# A nanobody against a DUF386 protein, substitution by substitution

A glutamate on one of the target's helices is the most distinctive residue of this site, because the starting nanobody meets it with both its framework and its CDR3 loop. The target is a DUF386 domain-containing protein from Oceanispirochaeta. Every structure and change in binding described here is the product of computer modelling, with nothing measured.

Target sequence: MILDTMAQAARYEAIHPRFKAAFDFIRNTDLSAIEVGRYEIDGTDVFALVQSYPSKAIEEKVFEAHKNYIDIQYIIEGVEMMGYTLPEKLTVQTPYNPEKDCEFYDHAEMTECIVESGTYAIFFPEDPHKPGCTVSGKAASNVKKLVLKIKL

Starting nanobody: EVQLVESGGGLVQAGGSLRLSCAASGRILDDYLMGWFRQAPGKERTFVARISWRTGSAYYADSVKGRFTISRDNAKNTVYLQMNSLKPEDTAIYYCAAQPLSYRGNERDYWGQGTQVTVSS

The predicted pose of the binder on its target:
């Protein structure tokens, strides 16, 4: 997994050609004005989901992973904690659904990654993550988030 | 549309037991978590327990682990919370909730009206 800012985004464009299209969406879109919804960037190969929600307690959330897409989760407004752990530490809670490209897991000990406005995390298929969590010791945050999906 | 109705609350002495029920009207989807939350007077609503509707996998807050058991009956469209060894600090309004595993668009949480549990010393 990667936690970084847009200043460093160009280095990750060497990983796969589709990363540039995803980061260009961030560069070229007025994210403060964008509405919640789904946006095609390159058909189903690159698309964006804009979400808005209050963060939730860690105990309410589950770990998730994807098999066919890489996630770039960019925080537009607010702050959330995204839990990260190695896949071998997890127990499957809900088996993989190919229609939704998701598998879900029970809680385990994790690294807590605080992701603030203007920062992003990159989660590859081997990176199970627990997004949308309230930062420990803080009140719930109203979060506006961009989730870029990059097909492998 | 899902509506959730809690029952089984009441007054009980410390050390006692209660069983809460949450009846759902409408179909609960397999990719939902069913849960119990509680809100003490003047405090925020807090997590108690959750159960996967599909698999029955359960998870508990530390404060209730070993004392409370969540279960579900898919045929009756009902979730239960068995509360044993009750303490005065368990006094709260208990809410049933249905929460999707992920929010992809129009998925939303469903909440019951709550049921009061009062534990006297």
């Amino acid at each position: 997994m990667i936690l970084d800012t847009m200043a460093q985004a160009a280095r990750y464009e060497a990983i796969h050609p589709r990363f540039k299209a995803a980061f260009d969406f961030i560069r070229n879109t007025d994210l403060s004005a964008i509405e919640v919804g789904r946006y095609e960037i390159d058909g189903t190969d690159v698309f964006a989901l804009v979400q808005s929600y209050p963060s939730k307690a860690i105990e309410e959330k589950v770990f998730e992973a994807h098999k066919n897409y890489i996630d770039i989760q960019y925080i537009i407004e607010g702050v959330e904690m995204m839990g990260y752990t190695l896949p071998e530490k997890l127990t499957v809670q809900t088996p993989y659904n190919p229609e939704k490209d998701c598998e879900f897991y029970d809680h385990a000990e994790m690294t807590e990654c605080i992701v603030e406005s203007g920062t992003y995390a990159i989660f590859f298929p081997e990176d199970p993550h627990k997004p949308g969590c309230t930062v420990s010791g803080k009140a719930a945050s109203n979060v506006k988030k961009l989730v870029l999906k990059i097909k492998l | 549309e899902v509506q959730l109705v809690e029952s089984g609350g009441g007054l009980v002495q410390a050390g006692g037991s209660l069983r809460l029920s949450c009846a759902a009207s409408g179909r609960i989807l397999d990719d939902y978590l069913m849960g119990w939350f509680r809100q003490a007077p003047g405090k925020e609503r807090t997590f108690v327990a959750r159960i996967s509707w599909r698999t029955g996998s359960a998870y508990y807050a530390d404060s209730v682990k070993g004392r409370f058991t969540i279960s579900r009956d898919n045929a009756k469209n009902t979730v239960y919370l068995q509360m044993n060894s009750l303490k005065p600090e368990d006094t709260a309004i208990y809410y049933c909730a249905a929460q999707p595993l992920s929010y992809r668009g129009n998925e939303r949480d469903y909440w019951g009206q709550g049921t009061q549990v009062t534990v006297s010393s």

Numbering runs sequentially along each chain, without an antibody scheme. That glutamate is target Glu60, and the binder's framework residues Phe37 and Phe47 rest against it and neighbouring Glu59, respectively. Each variant is built on, and compared with, the best design so far, called the template. All substitutions are in the binder.

## Y103S and R104E

In CDR3, Tyr103 hydrogen-bonds to target Lys56 and, through a backbone bond, Gln51. Arg104 lies against target Lys100 and bonds to its backbone. The predicted effect of replacing both is positive, and this variant becomes the template.

Ser103 keeps the Gln51 bond and adds one to target Glu64. Glu104 packs against target Leu49, hydrogen-bonds to His66 and forms a salt bridge with Lys149. These partners plausibly outweigh repulsion from the nearby Glu64 and Asp71, though the two substitutions cannot be credited separately.

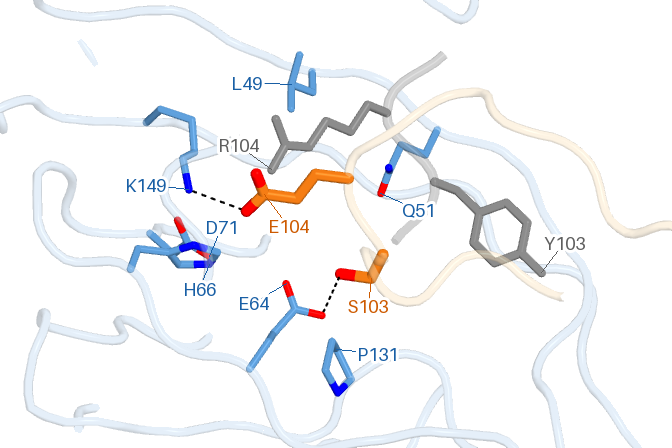
Y103S and R104E, with old side chains in gray, new ones in orange and target residues, including Gln51, Glu64, His66 and Lys149, in blue. In every panel, a dashed line is a polar contact in that particular model; the discussion ignores those that don't recur across predictions.

## A58T

Ala58, in CDR2, has no steady contact with the target. Threonine here is predicted to destabilize the complex. It makes no contact either, but the bonds from binder Gln99 to target Glu60 and from binder Glu104 to target His66 disappear, suggesting an indirect effect.

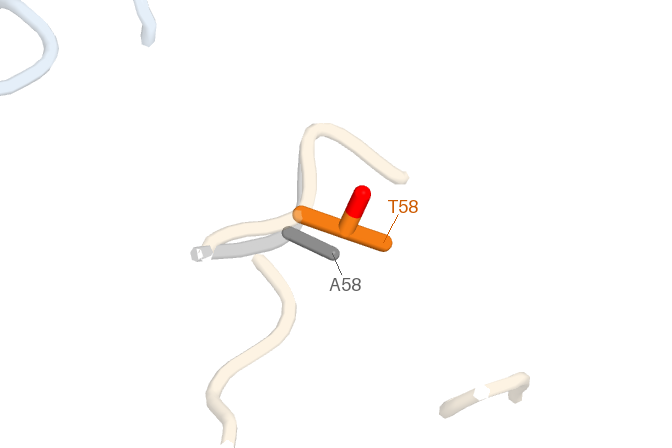
A58T, with no target residue near enough to draw.

## S52T

Ser52, also in CDR2, only grazes target Gln93 and Thr94. With threonine, predicted affinity rises, and the substitution joins the template. Thr52 both hydrogen-bonds to Gln93 and packs against it. The added methyl group probably fills space while helping to orient the hydroxyl.

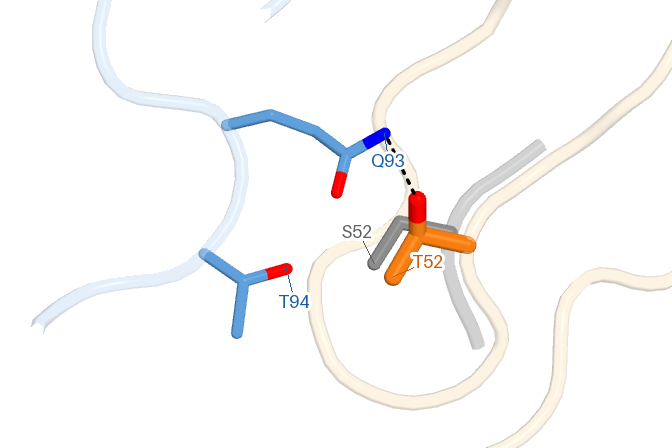
S52T beside target Gln93 and Thr94.

## L101F and D109G

In CDR3, Leu101 sits against target Val62, Thr94 and Phe104, while Asp109 forms a salt bridge with target Lys56. The predicted effect of this pair is strongly negative.

Phe101 still reaches Val62 and Phe104, trading Thr94 for Gln93, but Gly109 touches nothing. The binder's bonds to target Glu60 and Asp106 also go. The missing salt bridge is a likely cause, although the bulkier ring may contribute.

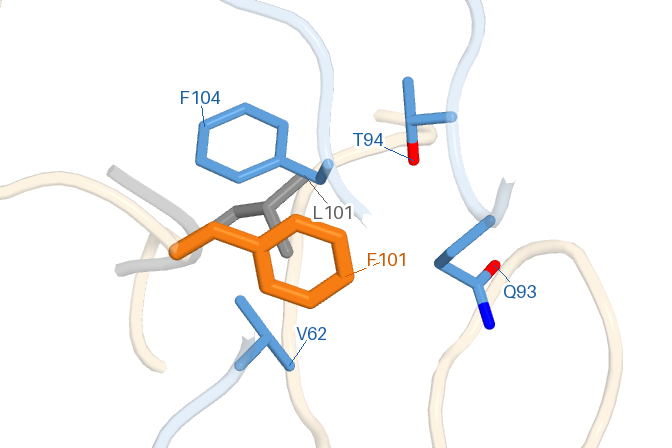
L101F among target Val62, Gln93, Thr94 and Phe104.

## L101R and S103I

Leu101 occupies that largely nonpolar patch, and Ser103 bonds to target Gln51 and Glu64. Predicted affinity falls when they become arginine and isoleucine.

Arg101 retains packing and adds hydrogen bonds to target Gln93 and Thr94. Ile103 finds target Tyr53 but gives up Glu64, and binder Thr52 loses its Gln93 bond. The new contacts may not repay the cost of removing a hydroxyl and putting a charge beside nonpolar groups.

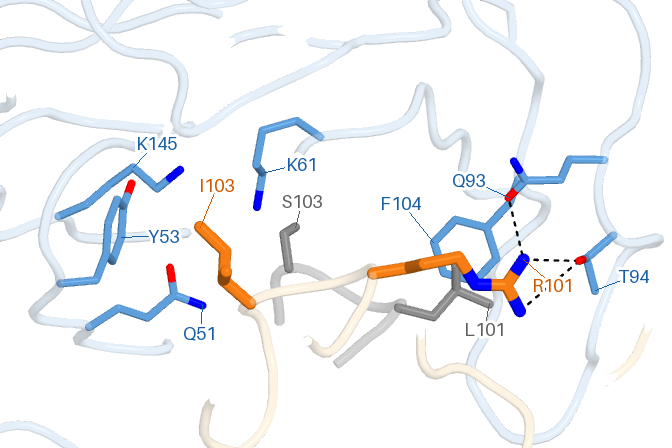
L101R and S103I near target Gln51, Tyr53, Gln93, Thr94 and Phe104.

## M34F

Met34, in CDR1, makes no lasting target contact. Phenylalanine is predicted to destabilize the complex. It too stays off the target, and the only contact lost is the packing of binder Glu104 on target Lys149, which hardly explains the result.

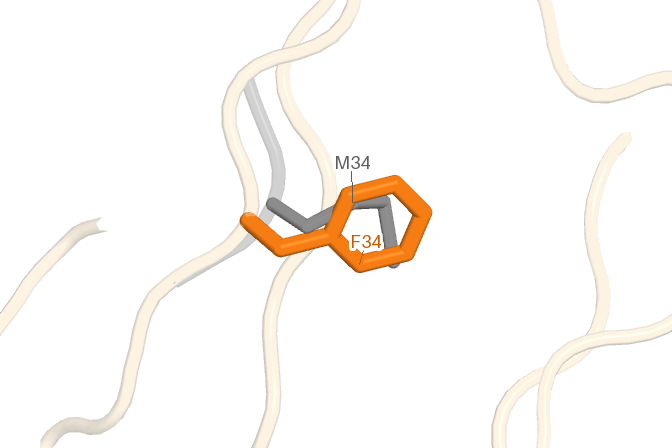
M34F, with no target residue within drawing range.

## R50Y and S57K

In CDR2, Arg50 bonds to the backbone of target Glu59 and Lys61 and packs against Glu60. Ser57 touches target Gln93 and bonds to Asp106. Changing both makes predicted affinity fall sharply.

Tyr50 keeps only the Glu60 packing, and binder Thr52 loses its Gln93 bond. Lys57 gains a salt bridge with Asp106, but an exposed ion pair competes with water and may be too weak to compensate.

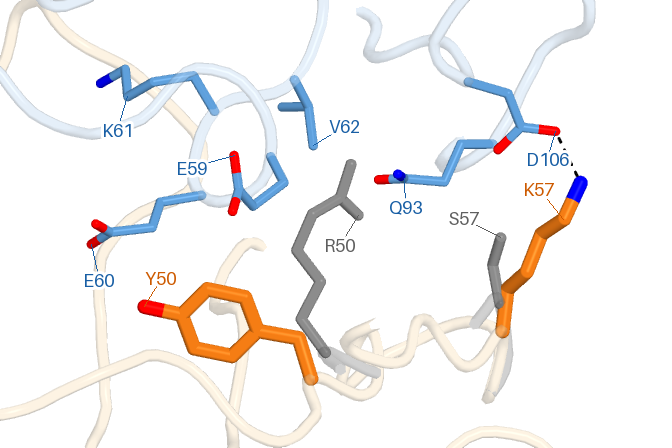
R50Y and S57K with target Glu59, Glu60, Lys61, Gln93 and Asp106.

## E104G

Binder Glu104 engages target Leu49, His66 and Lys149, close to the acidic Glu64 and Asp71. Glycine is predicted to destabilize the complex greatly. Only a backbone bond to target Gln51 is left at this position. The glutamate's contacts therefore seem worth more than its repulsions cost, though glycine may also loosen the loop.

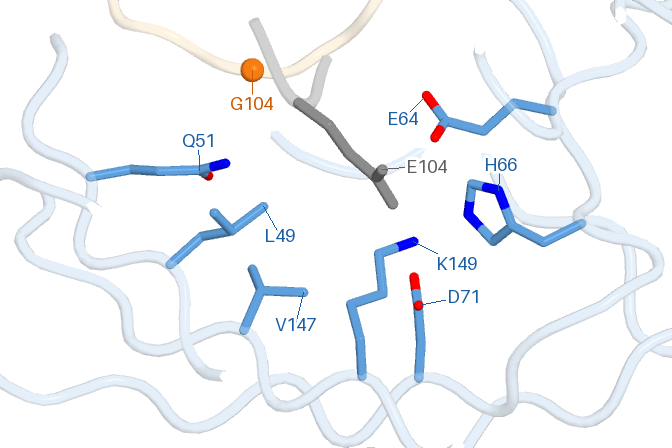
E104G amid target Leu49, Gln51, His66 and Lys149.

## R108K

Arg108 belongs to CDR3 but has no steady partner on the target. The predicted effect of lysine is essentially neutral, and the template stays as it is. Lysine preserves the charge and likewise makes no contact.

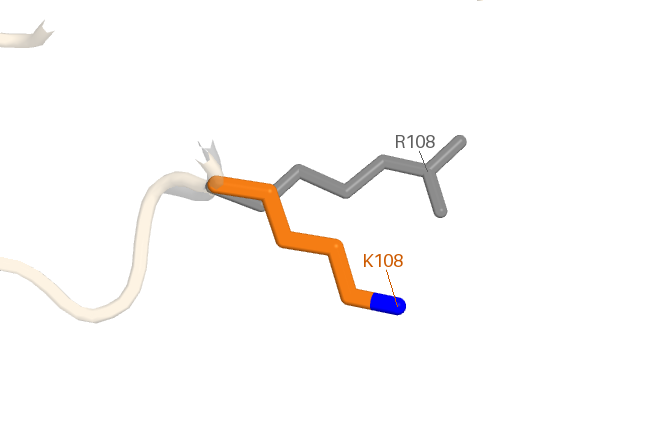
R108K, with no target residue close enough to show.

## D109T

Asp109 pairs with target Lys56. With threonine in its place, predicted affinity falls steeply. The uncharged Thr109 merely brushes the lysine, and the bonds from binder Arg50 to target Glu59 and binder Gln99 to target Glu60 vanish. The salt bridge appears to steady the surrounding interface as well.

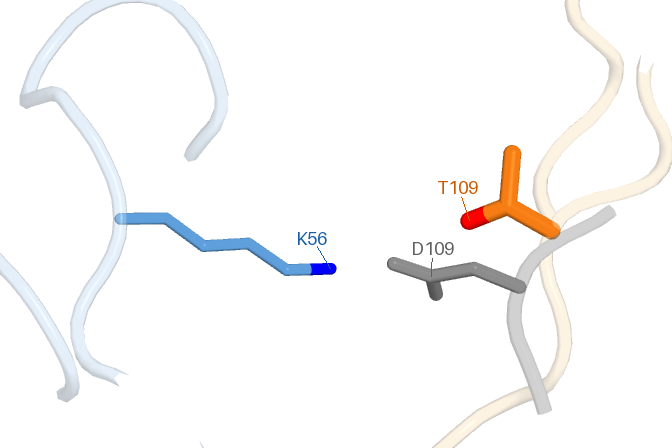
D109T next to target Lys56.

## S103G and D109Q

Ser103 holds target Gln51 and Glu64, and Asp109 holds Lys56. The predicted effect of substituting both is strongly negative.

Neither new residue does more than skim the target. The binder shifts, gaining contacts elsewhere but losing bonds to target Glu59 and Glu60. As with glycine and threonine, a neutral residue at 109 accompanies a large loss, although Gly103 may share responsibility.

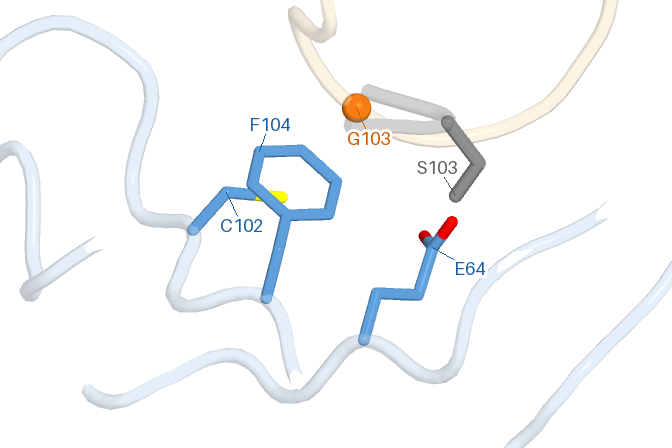
S103G near target Glu64, Cys102 and Phe104, with the old binder overlaid on the new pose.

## Q99W and R108K

Gln99, in CDR3, hydrogen-bonds to target Glu60, while Arg108 has no steady contact. The pair is predicted to stabilize the complex, and both substitutions enter the template.

Trp99 bonds to the backbone of Glu60 and packs against that residue, a good match for a broad ring that carries a hydrogen-bond donor. Since R108K alone made no appreciable difference, tryptophan probably supplies the gain.

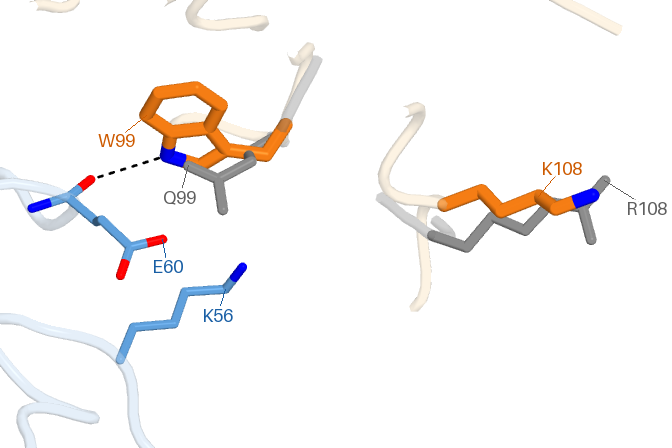
Q99W and R108K, with target Lys56 and Glu60.

## R50Y and N106V

Arg50 contacts target Glu59 through Lys61, and binder Asn106, in CDR3, just reaches target Val36. Predicted affinity holds about level with these substitutions, so the template is retained.

Val106 makes no steady contact. This time Tyr50 packs against target Val62 and bonds to Gln93, perhaps offsetting the arginine's contacts and the bonds lost by binder Thr52 and Ser57. Arg50 is thus replaceable in at least one setting.

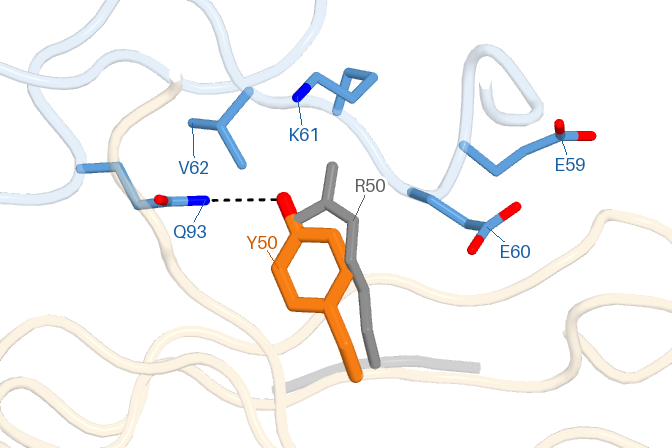
R50Y with target Glu59 through Val62 and Gln93.

## R50H and G105R

Arg50 makes its backbone bonds to the target, while Gly105, in CDR3, lightly touches target Gln51. This combination is predicted to destabilize the complex severely.

His50 keeps only the Glu59 bond, and binder Thr52 and Ser57 lose their hydrogen bonds. Arg105 brings a positive charge close to target Lys100. Both the reduced bonding and the repulsion could matter.

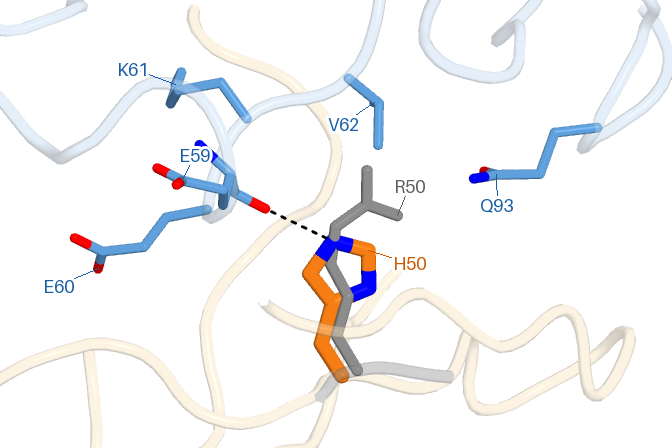
R50H with target Glu59, Glu60, Lys61 and Gln93.

## D31Q and E104F

Asp31, in CDR1, forms a salt bridge with target Lys100, and Glu104 forms another with Lys149. The predicted effect of exchanging them is negative.

Gln31 makes only glancing contacts. The new phenylalanine packs against target Leu49, His66 and Lys149, so there is room for a ring, but packing apparently cannot make up for the lost salt bridges.

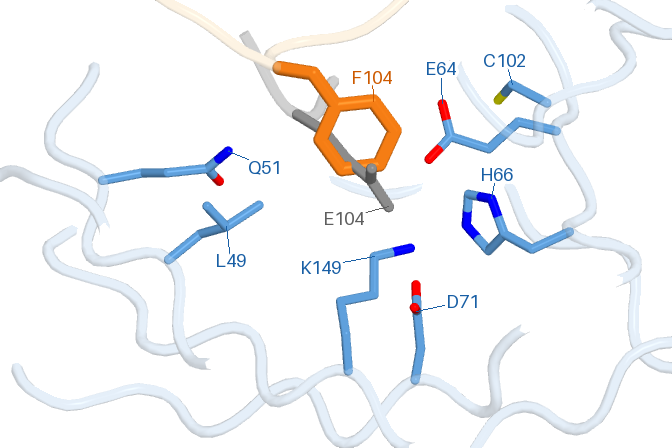
E104F among target Leu49, His66 and Lys149.

## R50F and S103V

Arg50 bonds to the backbone of target Glu59 and Lys61, and Ser103 bonds to Gln51 and Glu64. With phenylalanine and valine, predicted affinity falls a long way.

Phe50 packs against target Val62 but lacks the hydroxyl with which tyrosine could bond to Gln93. Val103 keeps the Gln51 bond and touches target Tyr53, yet loses Glu64, as isoleucine did. Binder Thr52 and Ser57 also lose bonds. Nonpolar groups seem poor replacements for this polar network.

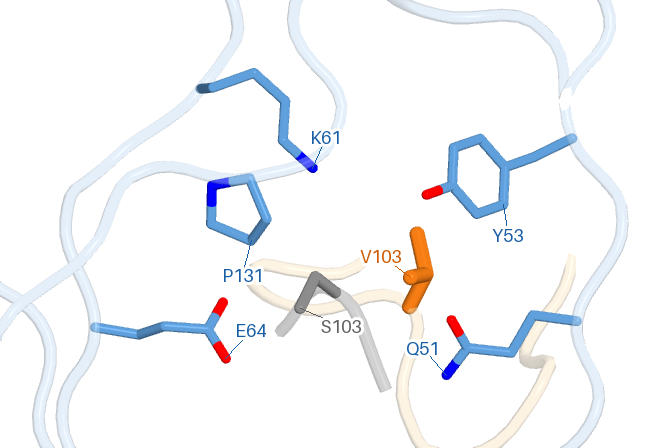
S103V near target Gln51, Tyr53 and Glu64.

## T55R and E104D

Thr55, in CDR2, rests on target Thr94, while Glu104 spans target Leu49, His66 and Lys149. The predicted effect of the two substitutions is strongly negative.

Arg55 leaves Thr94 for Gln93 and a salt bridge with target Asp106. Asp104 keeps the Lys149 bridge and the nearby like charges, but misses Leu49 and His66. Side-chain length may matter alongside charge, although Arg55 could also be responsible.

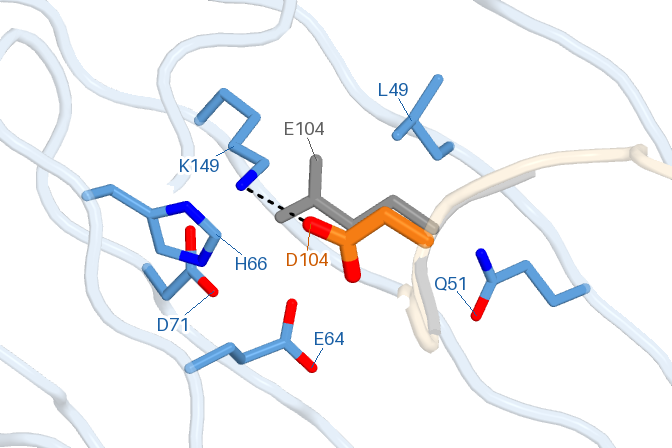
E104D with target Leu49, Glu64, His66, Asp71 and Lys149.

## D31N and E104S

Asp31 and Glu104 pair with target Lys100 and Lys149, respectively. Asparagine and serine are predicted to destabilize the complex. Asn31 scarcely touches Lys100, Ser104 only grazes target Gln51, and binder Ser103 trades its bonds to target Glu64 for one to Lys61. Neutral polar groups apparently cannot stand in for the pair of acids.

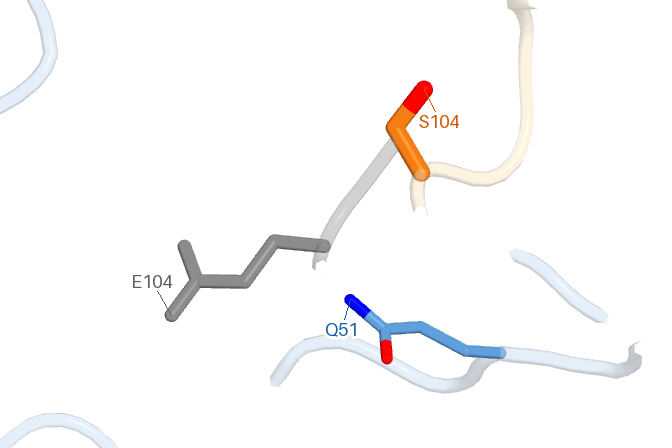
E104S beside target Gln51, with the old binder overlaid on the new pose.

## What this target wants

The best design carries S52T, Q99W, Y103S, R104E and R108K. Its predicted affinity is far above that of the starting nanobody, and its interface is modelled with confidence.

Final nanobody: EVQLVESGGGLVQAGGSLRLSCAASGRILDDYLMGWFRQAPGKERTFVARITWRTGSAYYADSVKGRFTISRDNAKNTVYLQMNSLKPEDTAIYYCAAWPLSSEGNEKDYWGQGTQVTVSS

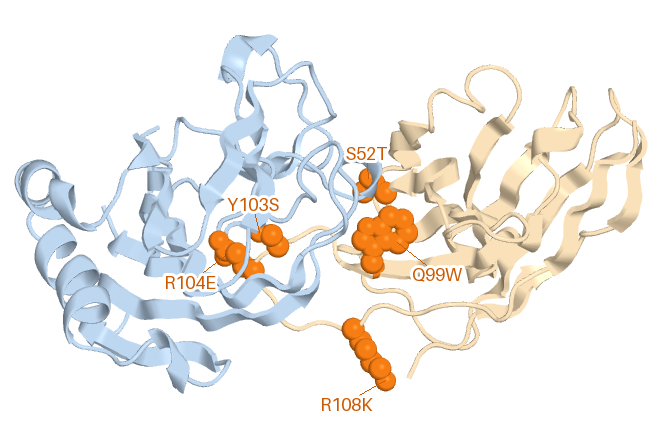
The final complex, with the target in pale blue, the binder in pale orange and side chains that differ from the start as orange spheres.

The predictions favor acidic binder residues facing the target's lysines. Single substitutions make the clearest case for Asp109 opposite Lys56 and for Glu104, which reaches Leu49, His66 and Lys149. Asp31 opposite Lys100 fits the pattern, but was only changed alongside position 104.

They also favor side chains that both pack and hydrogen-bond, namely Thr52 at target Gln93 and Trp99 at Glu60. Binder Ser103 offers a small hydroxyl to target Glu64, and Leu101 covers target Val62, Thr94 and Phe104. Position 50 seems to need a long side chain able to hydrogen-bond: arginine or, in one setting, tyrosine. Framework Phe37 and Phe47 support the interface but were never varied.

The models argue against removing the acids and against enlarging binder positions 34 and 58, even though these lie off the interface. With less certainty, because the substitutions came in pairs, they disfavor shortening Glu104, nonpolar residues at 103, and positive charges at 55, 57, 101 or 105.